# An antibody against an AIG2-like protein

A lysine on a helix of the target reached in between the antibody's heavy and light chains, with an aspartate on one side of it and an arginine on the other. That target was a gamma-glutamylcyclotransferase AIG2-like domain-containing protein from Candidatus Naiadarchaeales, or possibly one domain of it.

The target sequence: MPKETVYYFSYGTDRTISVLERRIMGPLGKSSLKASICAPFLFWKALGFKTLIPYGILPQGEKIKVNGVLYELTQSQFGRIVADHDKRYPNRWETRAFKVTIEEKHELGENEVTAQAFVLKNDAAVGVTTRELGQSGFVTTRPAL

The starting antibody Fv: VH: EVKLEESGGGLVQPGGSMKLSCAASGFTISDYFIDWVRQSPEKGLEWVAEITDKDKSFAIHYAESVKGRFTVSRDDSKSSVYLQMNSLRAEDTGIYYCSGGVLDYWGQGTLVTVSA VL: QVVLTQSPGIMSASPGEKVTITCSASSSVSKMYWFQQKPGTSPKLWIYSTSYLHSGVPARFRGSGSGTSYSLTISRMEAEDAATYYCQQYGPYSITFGGGTKLEIK

This is the structural model for those sequences.
């Protein structure tokens, strides 16, 4: 039987459940789970700050561990999450399936699931990674500086 | 529970002005984009203007056909968004809807007729 | 900027027939949205982001496509599916709709 649900891995602002609930326009109704993926990832380093700001998953490159939150959504709820990204960031993001590791104590034997996550489209990724960030900072694929 | 209600439509002469209201209930209006979309037999559905949410600092965008003539505003205390329409033309005639979020919540529409 | 052209403008289908409505874009777009509208009512978002059905939309509906060519398909026409369908896309500075396809039951 086909499932009516989609697993969604969030590494962005909707890791906060109230932000997620605003984007689906309603209560989630289920607990979220701490999780991680292995994916190529881009950070932004702002001048004057020590920490890296997560930017997004790159379509290709060397994979690193990326921490986030796993949500179980209905197809309609996930459709709305994608629609919000499409309206907010036209032609910049796509979704892709990833193996996701659950990082919390959970039922035995099922600590990996397949989930959807947002990935920068190739042309958006090229534009960001080749742009010089004068006074504002730098982009980097390195998590430790 | 989420509802949007448009009001303020009616008959107006070319060159006149009219203000439409979009009242929201069942959600916090500042958390969502609000779009104005109009419909006429000649043009079908036509996007008019948008006010974004608080995460986008309430930026406002207009269709080229209405820039300089139409103004969007908001009043959070009344849970409302407004469309001020000036220098109205016959081609502005149509049913005006407000829509919330990703165009997934719509009001009933209010009719604007611009006729001599 | 992007012009969406729907085809056909009007069509009829008998109960049980497969229905296909197309939407052509004047330049490449990444996603297409679909609305259903019945007389005297406001549009209803029917399909998100090319292929995700809105809550309550019957499984007989399907959206597909990419680039400049998108479609909405009904696997088996039912009387309640008679309506006008619009495609829509998001641009960086605008939102555009197709001209609509009126689907009638025979």
């Amino acid at each position: 039987m086909p499932k009516e649900t989609v697993y969604y891995f969030s590494y962005g602002t909707d890791r906060t459940i109230s932000v997620l609930e605003r984007r689906i326009m309603g209560p989630l109704g289920k607990s979220s789970l701490k999780a991680s993926i292995c994916a190529p990832f881009l950070f932004w380093k702002a001048l004057g700050f020590k920490t890296l700001i997560p930017y997004g998953i790159l379509p290709q490159g060397e994979k690193i561990k990326v921490n986030g939150v796993l949500y179980e959504l209905t197809q309609s709820q996930f459709g709305r999450i994608v629609a919000d990204h499409d309206k907010r960031y036209p032609n910049r993001w796509e979704t892709r399936a990833f193996k996701v590791t659950i990082e919390e104590k959970h039922e035995l034997g099922e600590n990996e699931v397949t989930a959807q996550a947002f990935v920068l489209k190739n042309d958006a990724a090229v534009g960001v990674t080749t742009r010089e960030l004068g006074q504002s900072g730098f982009v980097t694929t390195r998590p430790a500086l | 529970e989420v509802k949007l209600e448009e009001s303020g439509g009616g008959l107006v002469q070319p060159g006149g002005s009219m203000k439409l209201s979009c009242a929201a209930s069942g959600f916090t209006i500042s958390d969502y984009f609000i779009d104005w979309v109009r419909q006429s037999p000649e043009k079908g559905l036509e996007w008019v203007a948008e006010i974004t949410d608080k995460d986008k600092s309430f930026a406002i965008h207009y269709a080229e056909s209405v820039k300089g003539r139409f103004t969007v505003s908001r009043d959070d205390s009344k849970s409302s968004v407004y469309l001020q329409m000036n220098s109205l033309r016959a081609e502005d005639t149509g049913i005006y809807y407000c829509s919330g979020g990703v165009l997934d919540y719509w009001g009933q529409g209010t009719l604007v007729t611009v006729s001599a | 900027q992007v012009v969406l052209t729907q085809s056909p403008g009007i069509m009829s289908a008998s109960p049980g027939e497969k229905v296909t409505i197309t939407c052509s874009a004047s330049s490449s777009v990444s996603k297409m949205y679909w609305f259903q509208q019945k007389p005297g009512t406001s549009p209803k978002l029917w399909i998100y982001s090319t292929s995700y059905l809105h809550s309550g939309v019957p499984a007989r509906f399907r959206g597909s496509g990419s680039g400049t060519s998108y479609s909405l398909t009904i696997s088996r026409m039912e009387a309640e599916d008679a309506a006008t369908y619009y495609c829509q896309q998001y641009g960086p500075y605008s939102i555009t709709f197709g001209g609509g396809t009126k689907l009638e039951i025979k």

Residues are numbered sequentially along each chain, making our lysine Lys87. However plausible they seem, the structures and binding effects here were all computed, never measured. Each trial made one change to the best design so far, which we will call the template.

## 1. Heavy-chain D35K

Heavy-chain D35K, in CDR-H1, sharply reduced predicted binding. Asp35 had formed a salt bridge with the target's Lys87, and with lysine in its place the antibody could not be positioned reliably. The likely reason was that an attraction had become a repulsion between positive charges.

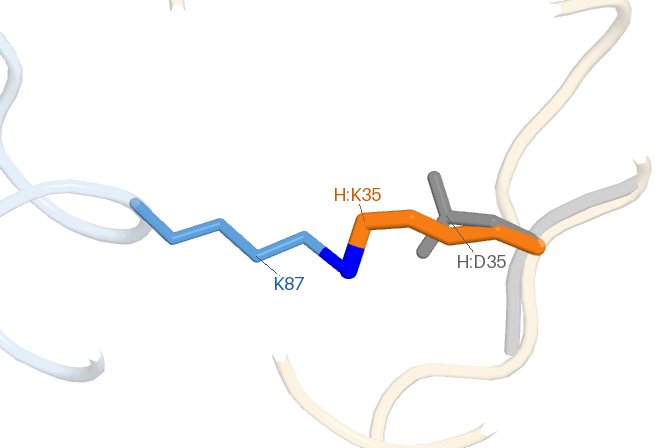
Heavy-chain D35K is laid onto the template's pose near Lys87, with the old side chain gray, the new one orange and the target blue. Here and below, any dashes link polar atoms that lie close in one sampled model; the text goes by what most predictions agree on, which may be fewer bonds.

## 2. Light-chain Y33R

Light-chain Y33R, in CDR-L1, came out far behind in the prediction. Tyr33 had rested against the target's Ala83 and Asp86, hydrogen-bonding to the latter. You might expect arginine to suit an aspartate, yet no convincing complex emerged. Perhaps the long, flexible side chain could not reproduce the fit of a flat ring tipped with a hydroxyl.

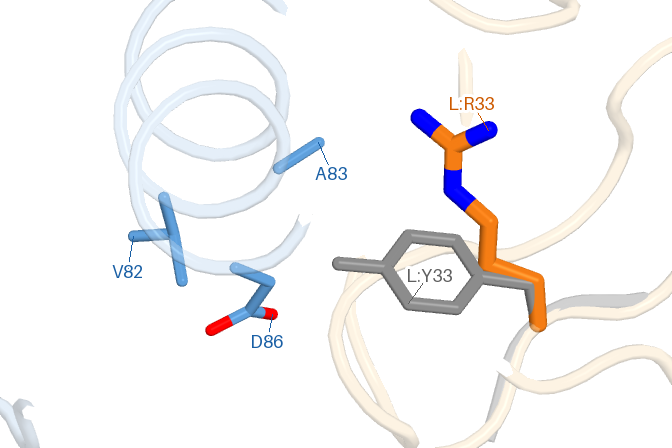
Light-chain Y33R is overlaid on the template's pose beside target Val82, Ala83 and Asp86.

## 3. Light-chain Y90D

With light-chain Y90D, in CDR-L3, predicted binding was greatly reduced. Tyr90 had lain against the target's Asp86 and Lys87, whereas the variant had no dependable placement. Aspartate removed the ring's broad surface and may also have been repelled by Asp86.

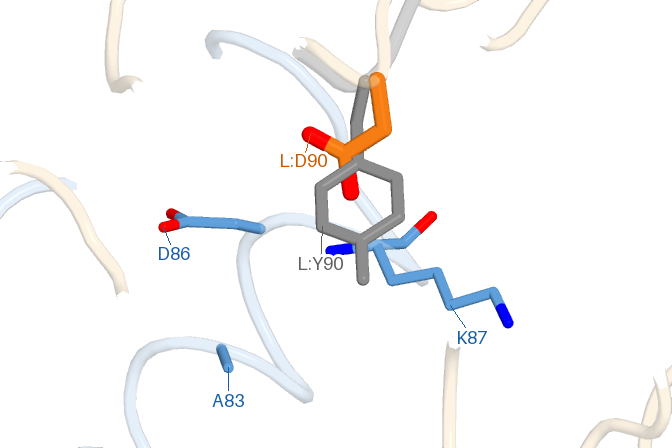
Light-chain Y90D is superimposed on the template's pose with target Ala83, Asp86 and Lys87.

## 4. Light-chain Y52F

The prediction put light-chain Y52F, in CDR-L2, far behind the template. Tyr52 had packed against the target's Phe78 and Gly79, and the variant's binding position was uncertain. Only a hydroxyl had gone, and it had made no hydrogen bond to the target, so the contacts did not explain the loss.

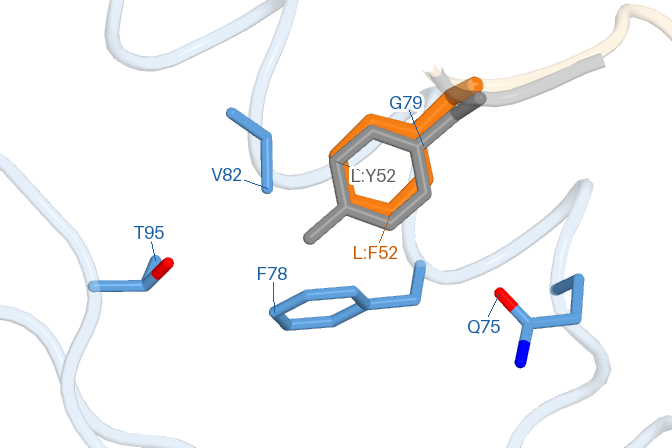
Light-chain Y52F is laid onto the template's pose near target Gln75, Phe78 and Gly79.

## 5. Light-chain G91S

Light-chain G91S, in CDR-L3, improved predicted binding and became part of the template. Serine, like the glycine before it, only grazed the target's Pro90, but neighbouring light-chain Tyr90 now packed against that proline. Serine allows a backbone less freedom than glycine does, so the benefit may have come indirectly, through the shape of the loop.

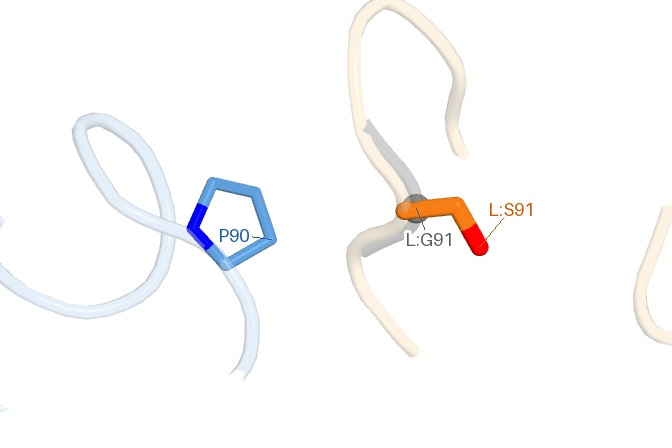
Light-chain G91S is shown beside target Pro90.

## 6. Light-chain K31Y

Light-chain K31Y, in CDR-L1, came out ahead in the prediction and was carried forward alongside G91S. In the template, Lys31 had leaned on the target's Val82 and Asp86, with a salt bridge to Asp86 and a hydrogen bond to the Trp93 backbone. Tyrosine kept only the packing.

Elsewhere, light-chain Ser30 gained a hydrogen bond to target Lys121, and light-chain Ser49 gained one to the backbone of target Gly79. Packing was lost between heavy-chain Val2 and target Met25, and between light-chain Tyr33 and target Asp86. The ring's fit and the new bonds apparently outweighed those losses, salt bridge included.

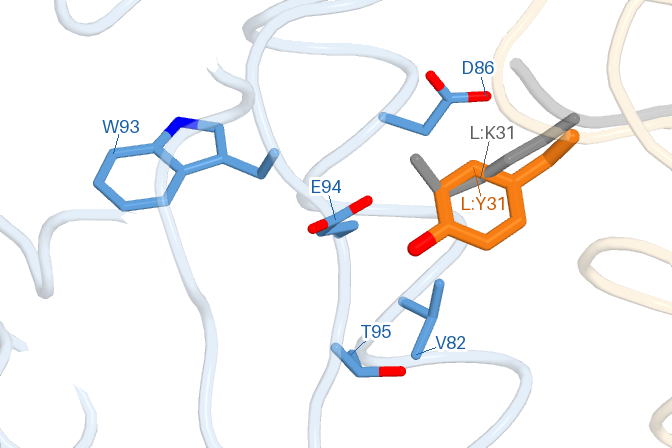
Light-chain K31Y appears with target Val82, Asp86 and Trp93.

## 7. Heavy-chain Y32R

Predicted binding was essentially unchanged by heavy-chain Y32R, in CDR-H1, so the template stayed. Tyr32 had touched the target's Arg22 and Met25 and hydrogen-bonded to the Arg22 backbone. Arginine retained only the Met25 contact. Meanwhile, target Arg80 gained a hydrogen bond with light-chain Tyr48 and lost its packing with heavy-chain Val102. These shifts may have roughly cancelled.

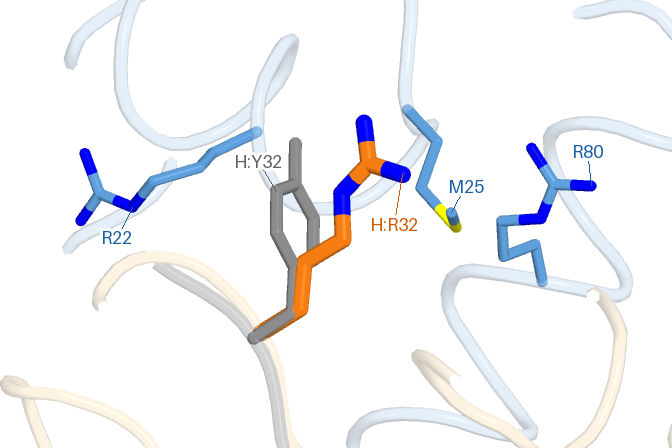
Heavy-chain Y32R is drawn with target Arg22, Met25 and Arg80.

## 8. Light-chain Y52F

Light-chain Y52F, now made on the template carrying G91S and K31Y, left predicted binding about unchanged and was not kept. Either ring lay against the target's Gln75, Phe78 and Gly79, which suggested the hydroxyl was dispensable here. Recall how costly the same change was in trial 4: a result on one template need not transfer to another.

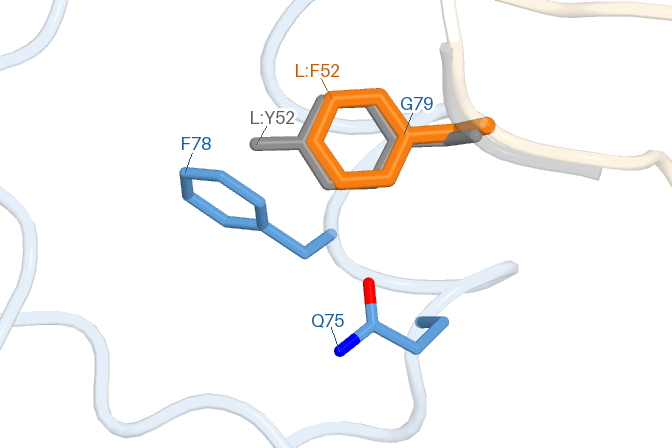
Light-chain Y52F is shown with target Gln75, Phe78 and Gly79.

## 9. Heavy-chain D55N

Heavy-chain D55N, in CDR-H2, reduced predicted binding. Asp55 had made a salt bridge with the target's Arg23, while asparagine merely brushed target Arg88. Light-chain Tyr90 also lost its contact with target Pro90. Since aspartate and asparagine are nearly the same size, the missing negative charge was the likeliest cause.

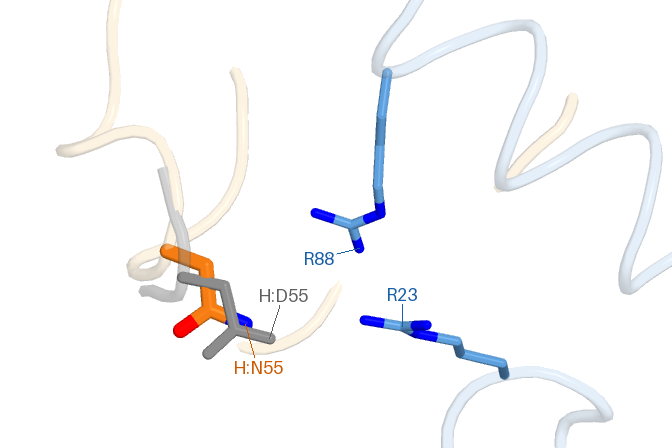
Heavy-chain D55N appears with target Arg23 and Arg88.

## 10. Light-chain S49Y

Light-chain S49Y, in CDR-L2, fell far behind in the prediction. Ser49 had nestled against the target's Val82 and hydrogen-bonded to the backbone at Gly79 and Ala83. With tyrosine, no trustworthy arrangement was found. So close to the helix, there was probably no room for a ring.

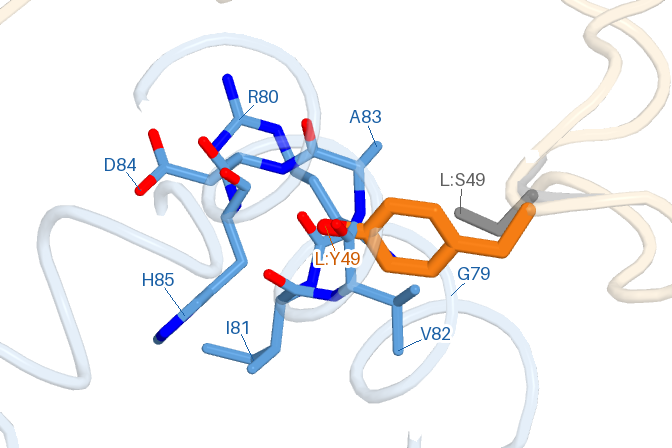
Light-chain S49Y is overlaid on the template's pose beside target Gly79, Val82 and Ala83.

## 11. Light-chain S30N

Light-chain S30N, in CDR-L1, came out about level in the prediction and was not adopted. Ser30 had hydrogen-bonded to the target's Asn91 and Lys121. Asparagine kept the bond from its own backbone to Asn91 and the bond to Lys121. It gave up the side-chain bond to Asn91, but bonded to the backbone of target Trp93 and packed against Lys121, seemingly an even exchange.

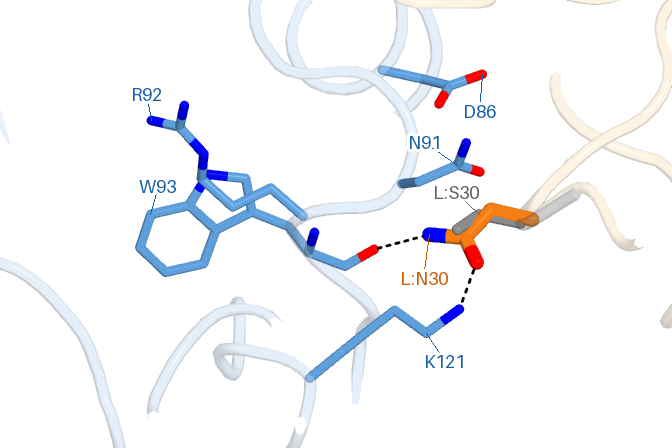
Light-chain S30N is drawn with target Asn91, Trp93 and Lys121.

## 12. Light-chain Y52S

Predicted binding was steeply reduced by light-chain Y52S. Tyr52 had covered the target's Gln75, Phe78 and Gly79, and the serine variant found no well-defined place on the target. Phenylalanine had been tolerated on this same template, so the ring appeared to matter more than the hydroxyl.

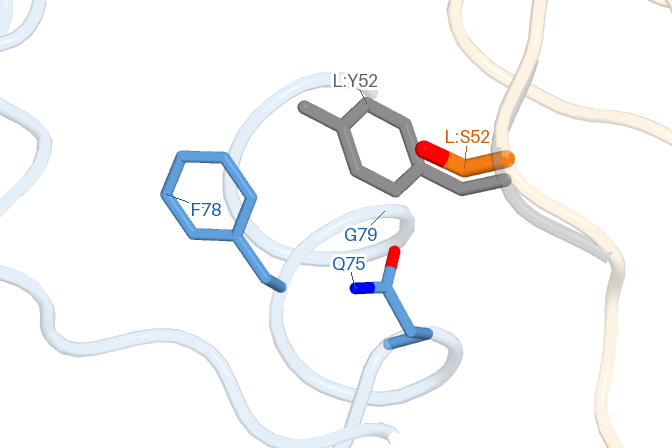
Light-chain Y52S is laid onto the template's pose near target Gln75, Phe78 and Gly79.

## 13. Light-chain Y33R

Repeated on the current template, light-chain Y33R again came out far behind in the prediction. Tyr33 had still packed against the target's Ala83 and hydrogen-bonded to Asp86, and arginine once more left the complex uncertain. Losing on both templates suggested that arginine suited this position poorly.

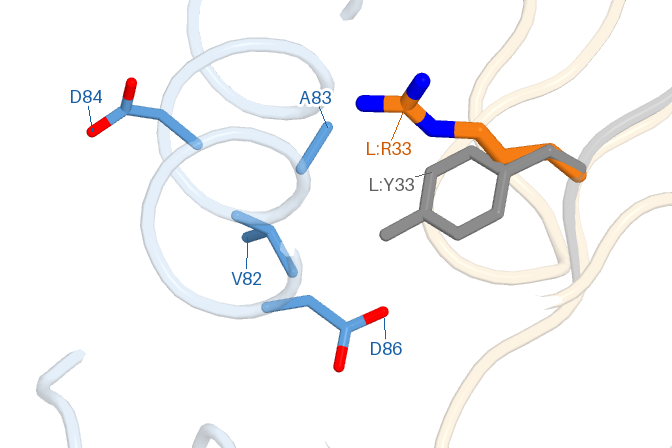
Light-chain Y33R is superimposed on the template's pose with target Val82, Ala83, Asp84 and Asp86.

## 14. Light-chain P92S

Light-chain P92S, in CDR-L3, left predicted binding much the same, and the template kept its proline. Pro92 had packed against the target's Pro90, which serine hardly reached. New packing, of heavy-chain Val2 against target Met25 and heavy-chain Asp104 against target Arg80, may have compensated.

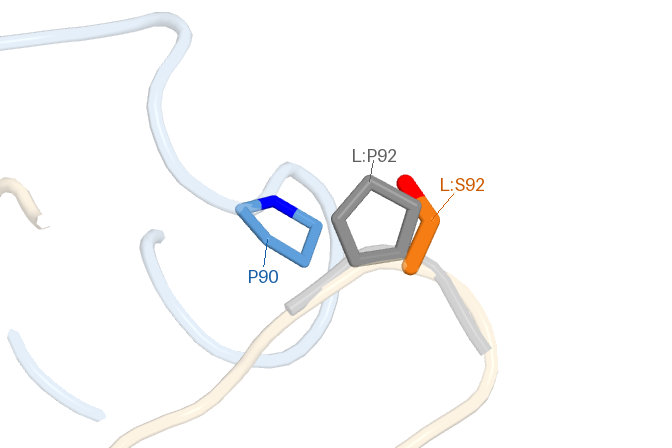
Light-chain P92S is shown beside target Pro90.

## 15. Light-chain S91D

With light-chain S91D, predicted binding was about unchanged, and serine stayed. Serine had skimmed the target's Pro90, and aspartate touched Pro90 and Asn91 just as lightly. Target Asn91 gained a hydrogen bond with the backbone of light-chain Tyr90 and lost one with the side chain of light-chain Ser30. So marginal a position could apparently accommodate a charge.

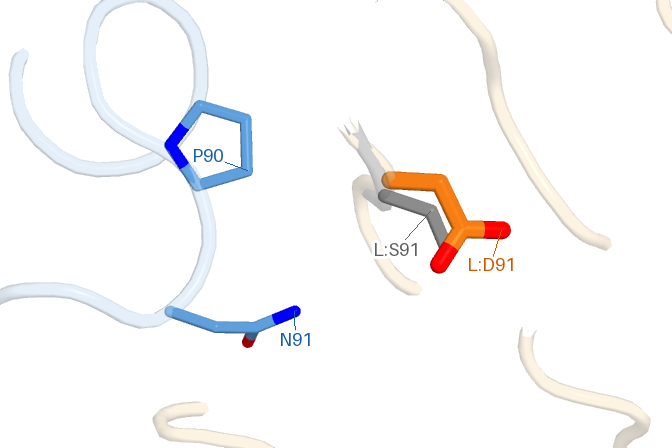
Light-chain S91D appears with target Pro90 and Asn91.

## What this target wants

The best design carried light-chain G91S and K31Y. It came out far ahead of the start in the prediction, with a confidently modelled interface.

Its sequence: VH: EVKLEESGGGLVQPGGSMKLSCAASGFTISDYFIDWVRQSPEKGLEWVAEITDKDKSFAIHYAESVKGRFTVSRDDSKSSVYLQMNSLRAEDTGIYYCSGGVLDYWGQGTLVTVSA VL: QVVLTQSPGIMSASPGEKVTITCSASSSVSYMYWFQQKPGTSPKLWIYSTSYLHSGVPARFRGSGSGTSYSLTISRMEAEDAATYYCQQYSPYSITFGGGTKLEIK

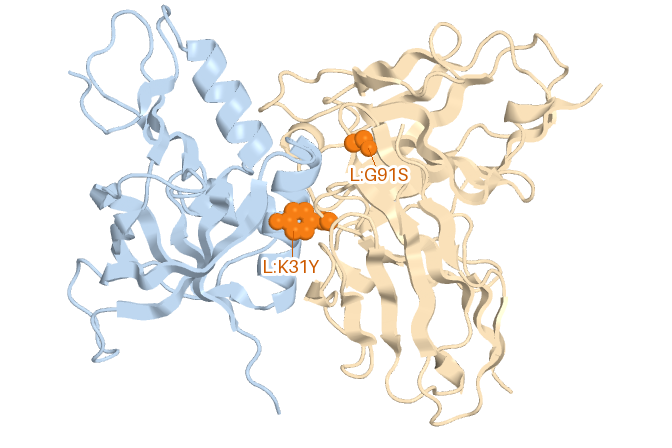
The whole final complex has the target pale blue, the antibody pale orange and the side chains from light-chain K31Y and G91S as orange spheres.

On the heavy chain, the predictions favored acidic side chains facing the target's basic ones: Asp35 at Lys87 and Asp55 at Arg23. Heavy-chain Asp53 and Asp104 paired similarly with target Arg88 and Arg80, though neither was tested.

On the light chain, they favored aromatic rings at positions 31, 33, 52 and 90, spread along the target's helical surface from Gln75 to Lys87. They also preferred a small hydrogen-bonding serine at 49, and serine over glycine at 91, where aspartate did about as well. Light-chain positions 30 and 92 and heavy-chain position 32 each tolerated the one alternative tried.

The predictions argued against reversing the charge at heavy-chain 35 or neutralizing it at 55. On the light chain, the things to avoid were bulk at 49 and loss of the rings at 33, 52 and 90, with tyrosine the safer ring at 52.